# Interface substitutions in a nanobody designed against a YokE-like PH domain

The target was a YokE-like PH domain-containing protein from Enterococcaceae.

Target sequence: MNEKQLRNKIKNEVGVDLFTGLLKTVAPNISENDYIVSAFDCQHNTTKGSDLALVVATDTKILIATDRFFKKNDLQIINKSQITDMYTADSLFKKHLIIRTNNRTFKIVKIKQNKQLANLISAF

Starting nanobody (numbered sequentially, not by an antibody scheme): QVQLVESGGGLVQAGGSLRLSCAASGRTSSILAVGWFRQAPGKERESVAAILWRDGTAHYADSVKGRFTISRDNSKNTVYLQMNSLKPEDTAVYYCAAATGGYSSKAEYYNYWGQGTQVTVSS

Predicted structure:
Amino acid sequence: MNEKQLRNKIKNEVGVDLFTGLLKTVAPNISENDYIVSAFDCQHNTTKGSDLALVVATDTKILIATDRFFKKNDLQIINKSQITDMYTADSLFKKHLIIRTNNRTFKIVKIKQNKQLANLISAF
Amino acid sequence: QVQLVESGGGLVQAGGSLRLSCAASGRTSSILAVGWFRQAPGKERESVAAILWRDGTAHYADSVKGRFTISRDNSKNTVYLQMNSLKPEDTAVYYCAAATGGYSSKAEYYNYWGQGTQVTVSS
């Protein structure tokens, strides 16, 4: 779907109105048949720093889009079956979300919609 | 409609500093983000830094991290770019731009553009 369709779908299904340009990066990977369980603005923390990010979770997968300055945006798609652990930790930057898979750990920080984080944890 | 006016450009020696200002007027309540962009002769325009209007979250290109700081004066609808440790490679016309329909580091989200201010860094 496109950016505006995804924004409306998120608003209708989880009640949050997001204006991030990362909706354009995520939207091609969402179909009308997907059921959105959470979506929130955040930052993706890596060894190279922290960039603006958008998390969109369906009942079957988590999509993490990252705004790469001067580069094509990044998109990571994590199927529910790939997740070996998922939890939150408190920090000076509020709550962190940690997602572990067999071969990678994702660290999500500066989460803007705390209810949406709780929805994500509850669904997975 | 949003109007943007840059100021503060000039000639500076390598290692020096400049502070650019971007004064916003008009329907400033519609602004979601303000970005600084630059274009050197014969090169594509590139993003330098952006600030989200409501919460002040700032982002930077790798080439300027640690040297440049973007900030906002909420009382004056003014965005600043403090440029320290300037290099000849920073020589460009600097533009401020405002995004109203969505926010991103990508220029395509910026609907309103200033006229530009020249920054020249001599060796």

All structures, and all judgments of how a substitution affected binding, were computed rather than measured.

## 1. Alanine in place of Tyr109

In the nanobody's CDR3, Tyr109 hydrogen-bonded to target Glu3 and to the backbone of target Gly21, against which it also rested. Relative to the starting design, alanine here was predicted to give a poorer binder. The mutant could not be placed reliably on the target, plausibly because a methyl group replaces neither the ring nor its hydroxyl. The starting design remained the current lead.

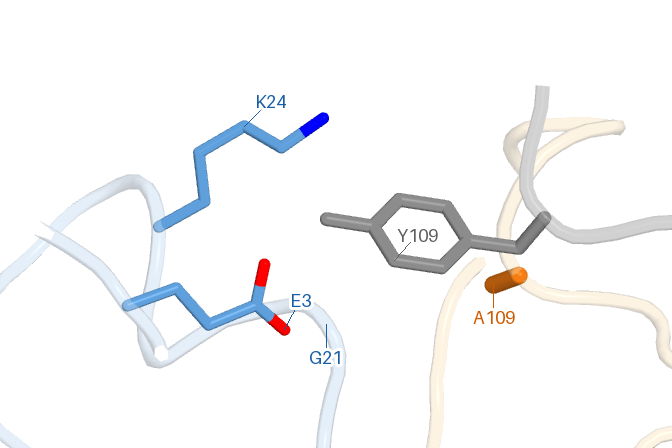
Alanine (orange) in place of nanobody Tyr109 (gray), with target Glu3, Gly21 and Lys24 in blue. The close-ups each come from a single predicted structure, whose polar contacts are dashed; only those that persist from model to model count as bonds in the text.

## 2. Tyrosine in place of Lys106

CDR3 Lys106 formed a salt bridge with target Asp67 and hydrogen bonds with target Asn73 and the backbone of Arg68 and Lys71. The tyrosine mutant was expected to bind more weakly than the current lead and was set aside. No dependable binding geometry emerged. A neutral ring probably could not stand in for a flexible, charged amine among these polar groups.

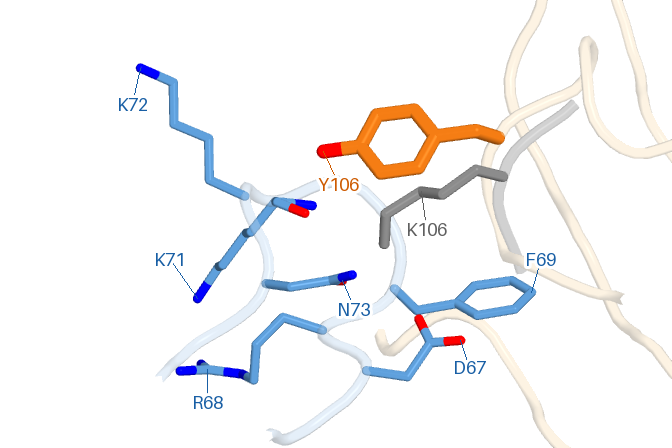
Tyrosine in place of Lys106, overlaid on the earlier pose beside target Asp67, Arg68, Lys71 and Asn73.

## 3. Alanine in place of Gly102 and isoleucine in place of Ser104

Both CDR3 residues made only glancing contact, Gly102 with target Phe19 and Ser104 with target Gly21 and Asp67. The predicted effect of the pair was reduced binding, and neither substitution was kept. The modelled complex was uncertain. Larger side chains may have crowded the loop, although their effects could not be separated.

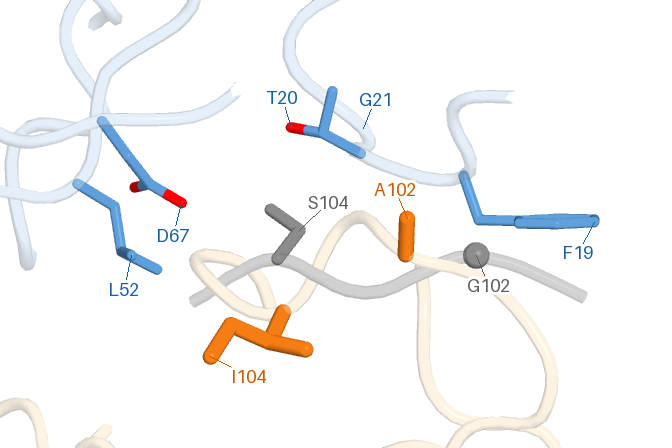
Alanine in place of Gly102 and isoleucine in place of Ser104, overlaid on the earlier pose beside target Phe19, Gly21 and Asp67.

## 4. Arginine in place of Thr57

Thr57, in CDR2, grazed target Gln43 and Lys112. Arginine was predicted to make the nanobody a poorer binder than the current lead and was dropped. Its contacts could not be assigned, but a long cationic side chain might have been repelled by target Lys112.

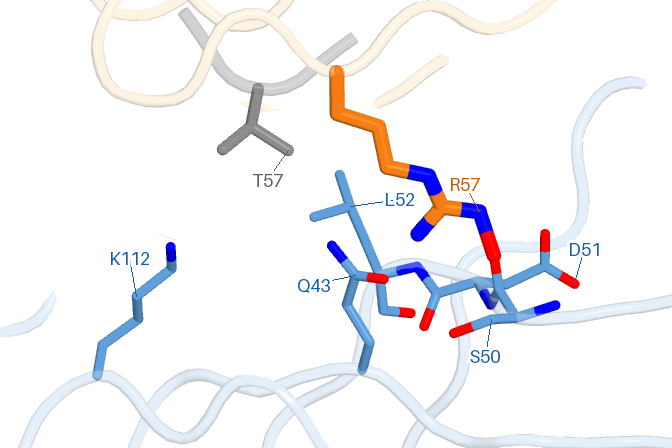
Arginine in place of Thr57, with target Gln43, Asp51 and Lys112.

## 5. Aspartate in place of Ser104

Nanobody Ser104, lightly touching target Gly21 and Asp67, was next replaced alone. Weaker binding was expected of the aspartate mutant, so the current lead stood. The model settled on no clear arrangement. Added bulk may have been unwelcome here, compounded by a negative charge close to target Asp67.

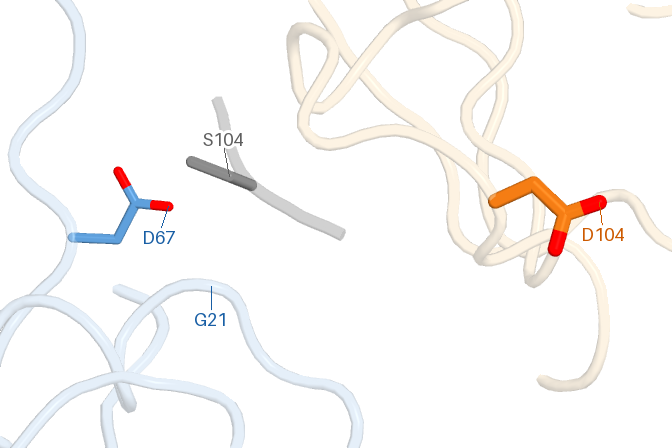
Aspartate in place of Ser104, overlaid on the earlier pose beside target Gly21 and Asp67.

## 6. Leucine in place of Tyr109

This substitution put an aliphatic side chain where nanobody Tyr109 met target Glu3 and Gly21. The prediction was for reduced binding, and leucine was not retained. No trustworthy complex was obtained. Together with the alanine result, this suggested that hydrophobicity alone could not replace tyrosine's flat shape and hydrogen bonding.

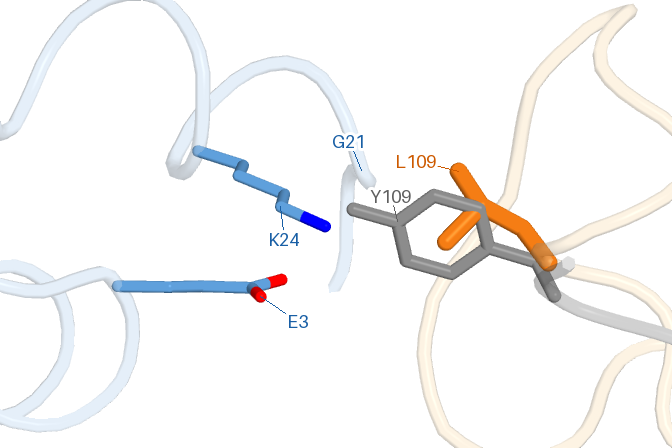
Leucine in place of Tyr109, with target Glu3, Gly21 and Lys24.

## 7. Arginine in place of Tyr103 and phenylalanine in place of Tyr109

CDR3 Tyr103 paired its backbone with that of target Phe19 and Gly21, lay against target Phe19 and Thr20, and hydrogen-bonded to target Asp41. Nanobody Tyr109 engaged target Glu3 and Gly21. Against the current lead, the double substitution was predicted to yield a poorer binder and was discarded. Its placement was unresolved. Losing the Tyr109 hydroxyl would fit the earlier results, but neither substitution was isolated.

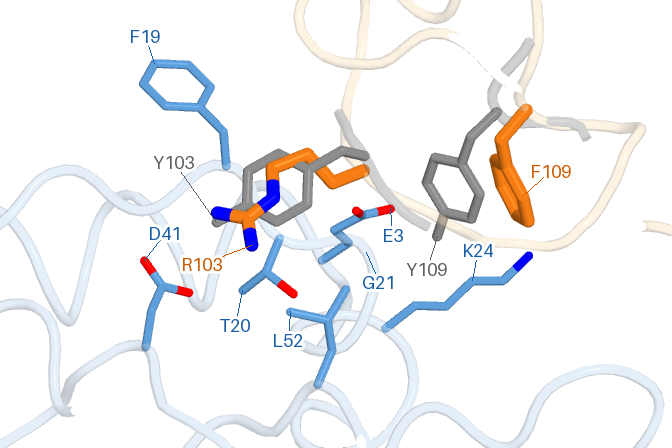
Arginine in place of Tyr103 and phenylalanine in place of Tyr109, overlaid on the earlier pose beside target Glu3, Phe19, Gly21 and Asp41.

## 8. Lysine in place of Ser104 and glutamate in place of Tyr109

Nanobody Ser104 skimmed target Gly21 and Asp67, while Tyr109 bonded to target Glu3 and Gly21. This mutant was expected to bind less tightly than the current lead and went no further. Its contacts were too uncertain to read. Glutamate may have been repelled by target Glu3, and lysine may have been too long for the serine site.

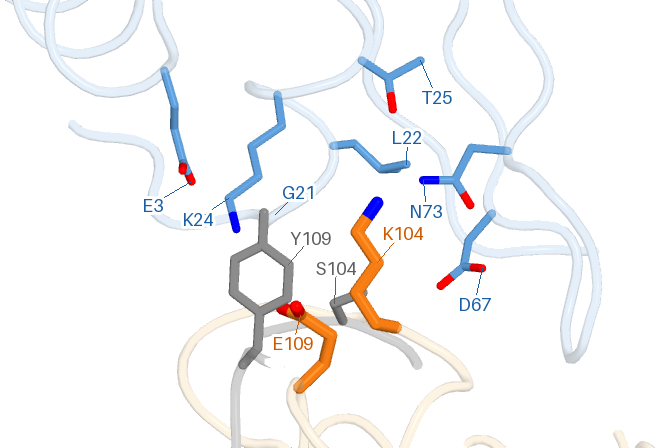
Lysine in place of Ser104 and glutamate in place of Tyr109, with target Glu3, Gly21, Lys24 and Asp67.

## 9. Valine in place of Ser105

CDR3 Ser105 hydrogen-bonded to target Asp67 through its backbone and side chain, and leaned on target Phe69. Valine reduced predicted binding and was rejected. No reliable pose was found, perhaps because valine removed the hydroxyl and set a branched nonpolar group beside the target carboxylate.

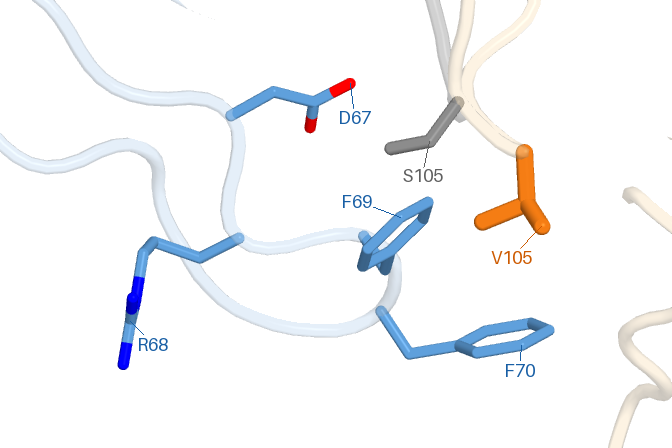
Valine in place of Ser105, with target Asp67, Arg68, Phe69 and Phe70.

## 10. Threonine in place of Tyr103 and valine in place of Tyr109

Short, branched residues replaced nanobody Tyr103, which contacted target Phe19, Thr20, Gly21 and Asp41, and nanobody Tyr109, which contacted target Glu3 and Gly21. The result was predicted to be a poorer binder, leaving the current lead unchanged. The interface could not be modelled with confidence. Presumably the shorter side chains fell short of the tyrosines' partners, though the cost of each was unknown.

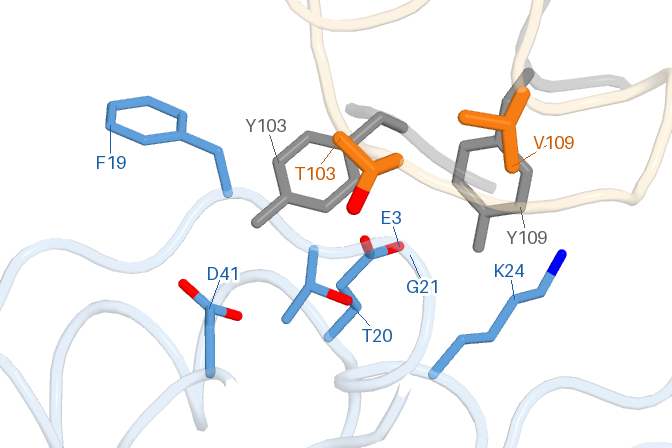
Threonine in place of Tyr103 and valine in place of Tyr109, with target Glu3, Phe19, Gly21 and Asp41.

## 11. Methionine in place of Ala50 and leucine in place of Tyr103

Ala50, in CDR2, scarcely reached target Phe69, whereas nanobody Tyr103 lay along target Phe19 to Gly21 and bonded to target Asp41. This mutant was expected to bind far more tightly and became the current lead.

Met50 packed against target Phe69. Leu103 preserved the backbone pairing with target Phe19 and Gly21 but lost tyrosine's side-chain contacts. Flexible, nonpolar methionine suits an aromatic surface, making it the likelier source of the gain, although this mutant alone could not establish that.

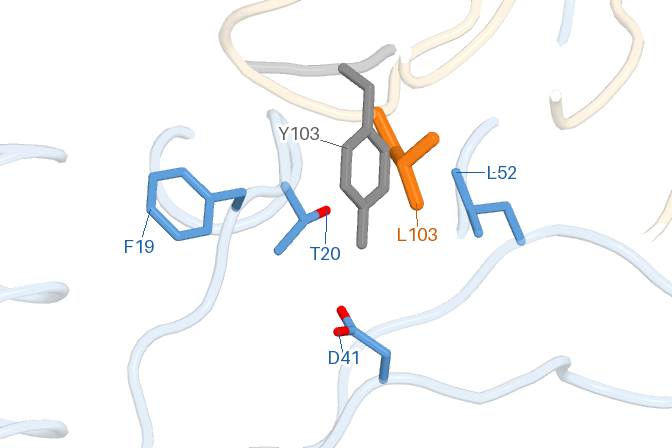
Leucine in place of Tyr103, with target Phe19, Thr20, Asp41 and Leu52.

## 12. Tyrosine in place of Leu103

Nanobody Leu103, which held target Phe19 and Gly21 only through its backbone, was returned to tyrosine. The predicted effect was enhanced binding, and the mutant became the current lead.

Tyr103 regained its packing against target Phe19 and Thr20 and its hydrogen bond to target Asp41, which probably explained its advantage. Nanobody Leu32 also met target Phe19, and Met50 reached target Leu52. Because this design differed from the start only by Met50, the preceding gain could be assigned to methionine.

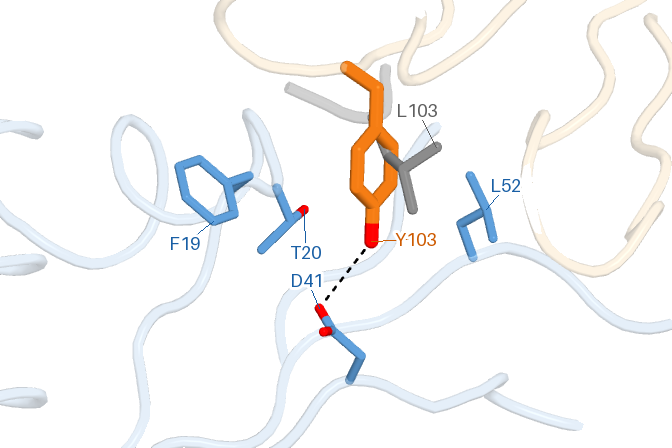
Tyrosine in place of Leu103, with target Phe19, Thr20, Asp41 and Leu52.

## 13. Leucine in place of His59 and arginine in place of Tyr103

In the current lead, CDR2 His59 rested against target Gln43, Asp51, Leu52 and Phe69, and nanobody Tyr103 engaged target Phe19 to Gly21 and Asp41. Together, the substitutions were predicted to give a better binder, and both were carried forward.

Leu59 contacted target Asp51, Leu52 and Phe69. Arg103 kept the backbone pairing, added a hydrogen bond to the target Phe19 backbone and formed a salt bridge with target Asp41. In the framework, Glu44 gained contact with target Phe70 and Lys65 bonded to the target Lys48 backbone, while CDR3 Lys106 lost its salt bridge to target Asp67. Leucine plausibly suited the nonpolar patch and arginine the acidic residue, but neither could be credited alone.

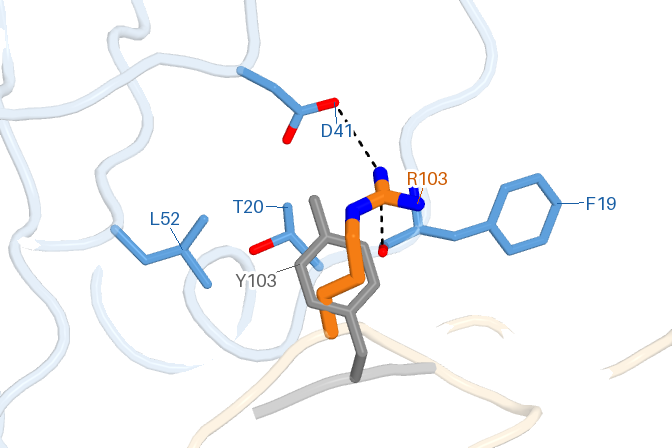
Arginine in place of Tyr103, with target Phe19, Thr20, Asp41 and Leu52.

## 14. Glycine in place of Arg103 and glutamine in place of Glu108

These CDR3 residues formed salt bridges, Arg103 with target Asp41 and Glu108 with target Lys24. The mutant was expected to bind far more weakly than the current lead and was not adopted.

Gly103 retained only the backbone pairing, and Gln108 found no stable partner. Nanobody Tyr109 also lost target Glu3, and Glu44 lost target Phe70. New contacts from nanobody Thr57, Ala61 and Lys106, to target Lys112, Phe70 and Asp67 respectively, evidently did not compensate. The missing charge pairs, perhaps with a more flexible loop, were the likely cause.

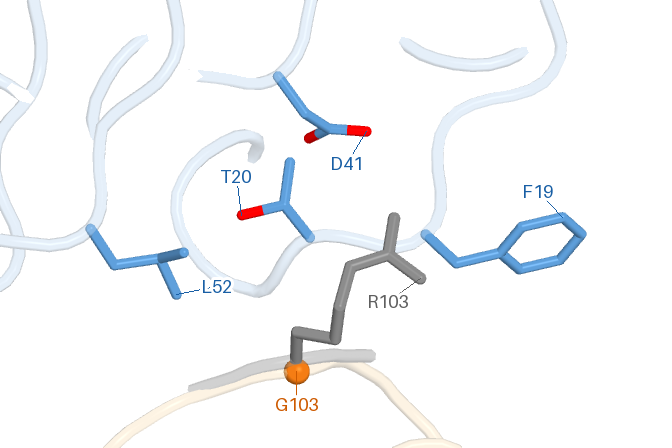
Glycine in place of Arg103, with target Phe19, Thr20, Asp41 and Leu52.

## 15. Glutamine in place of Asp55 and tyrosine in place of Ser105

CDR2 Asp55 formed a salt bridge with target Lys112, and CDR3 Ser105 bonded to target Asp67 beside Phe69. Predicted binding fell sharply, and the current lead was retained. No credible docking geometry emerged. Either the lost charge or a bulky ring at the serine site could have been responsible.

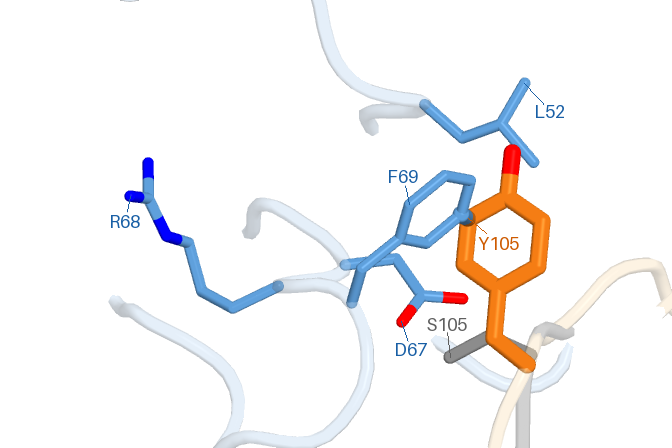
Tyrosine in place of Ser105, with target Leu52, Asp67, Arg68 and Phe69.

## 16. Histidine in place of Leu59 and arginine in place of Ser104

Nanobody Leu59 lay against target Asp51, Leu52 and Phe69, and Ser104 by now hydrogen-bonded to target Asp67. The pair was predicted to make a much poorer binder than the current lead and was abandoned. Its orientation on the target was uncertain. Histidine had been accommodated earlier, whereas every mutant that enlarged Ser104 had lost ground, so crowding by arginine seemed the likelier, though unproven, explanation.

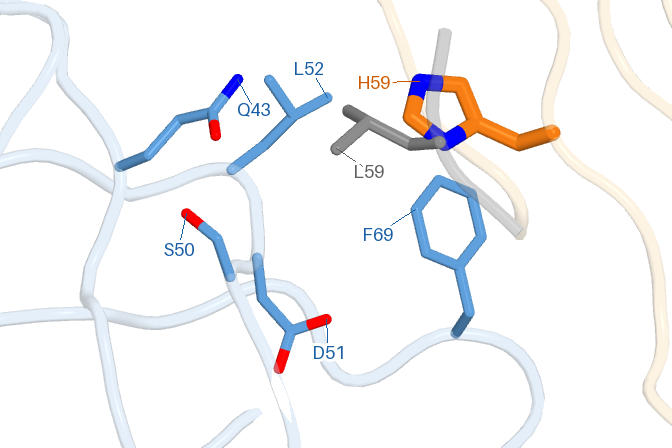
Histidine in place of Leu59, with target Gln43, Asp51, Leu52 and Phe69.

## 17. Alanine in place of Met50

Nanobody Met50, which packed against target Leu52 and Phe69, was returned to alanine. The mutant was expected to bind much more weakly, and methionine was kept. Ala50 only brushed target Phe69, and nanobody Glu44 lost target Phe70, although Lys106 recovered its salt bridge with target Asp67. This single substitution supported the inference that methionine filled a hydrophobic gap that alanine left open.

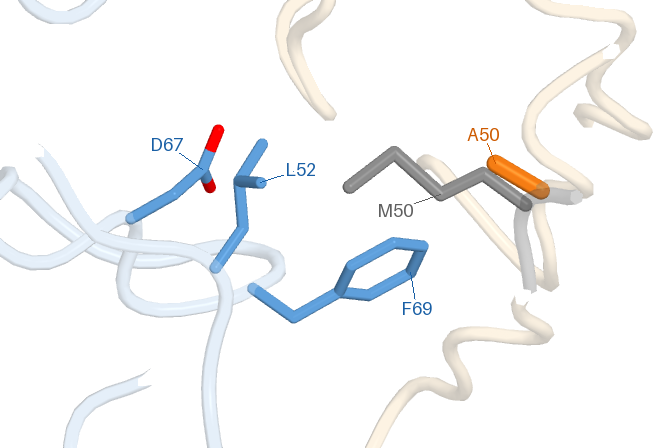
Alanine in place of Met50, with target Leu52, Asp67 and Phe69.

## Final design and target preferences

The best design was mutant 13, with methionine in place of Ala50, leucine in place of His59 and arginine in place of Tyr103. Its interface was modelled confidently, and it was predicted to bind far better than the starting nanobody.

Final sequence: QVQLVESGGGLVQAGGSLRLSCAASGRTSSILAVGWFRQAPGKERESVAMILWRDGTALYADSVKGRFTISRDNSKNTVYLQMNSLKPEDTAVYYCAAATGGRSSKAEYYNYWGQGTQVTVSS

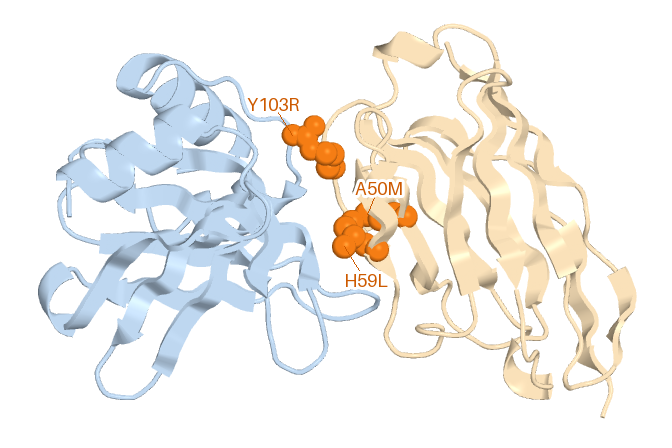
The final complex, with the target pale blue, the nanobody pale orange and the side chains that differ from the start as orange spheres.

The predictions favored nonpolar coverage of target Leu52 and Phe69, most clearly by methionine at nanobody position 50, with leucine at 59 alongside. Position 103 paired its backbone with target Phe19 and Gly21 and did best with a side chain that reached target Asp41: tyrosine or, together with Leu59, arginine. Elsewhere in CDR3, they favored small serines at 104 and 105 beside target Asp67, lysine at 106 for the adjoining target loop, and tyrosine at 109 for target Glu3 and Gly21. Acidic residues at nanobody positions 55 and 108 complemented target Lys112 and Lys24, although neither was tested alone.

The predictions argued against shortening nanobody Met50, replacing Lys106 or Tyr109, enlarging Ser104 or Ser105, and placing arginine at position 57.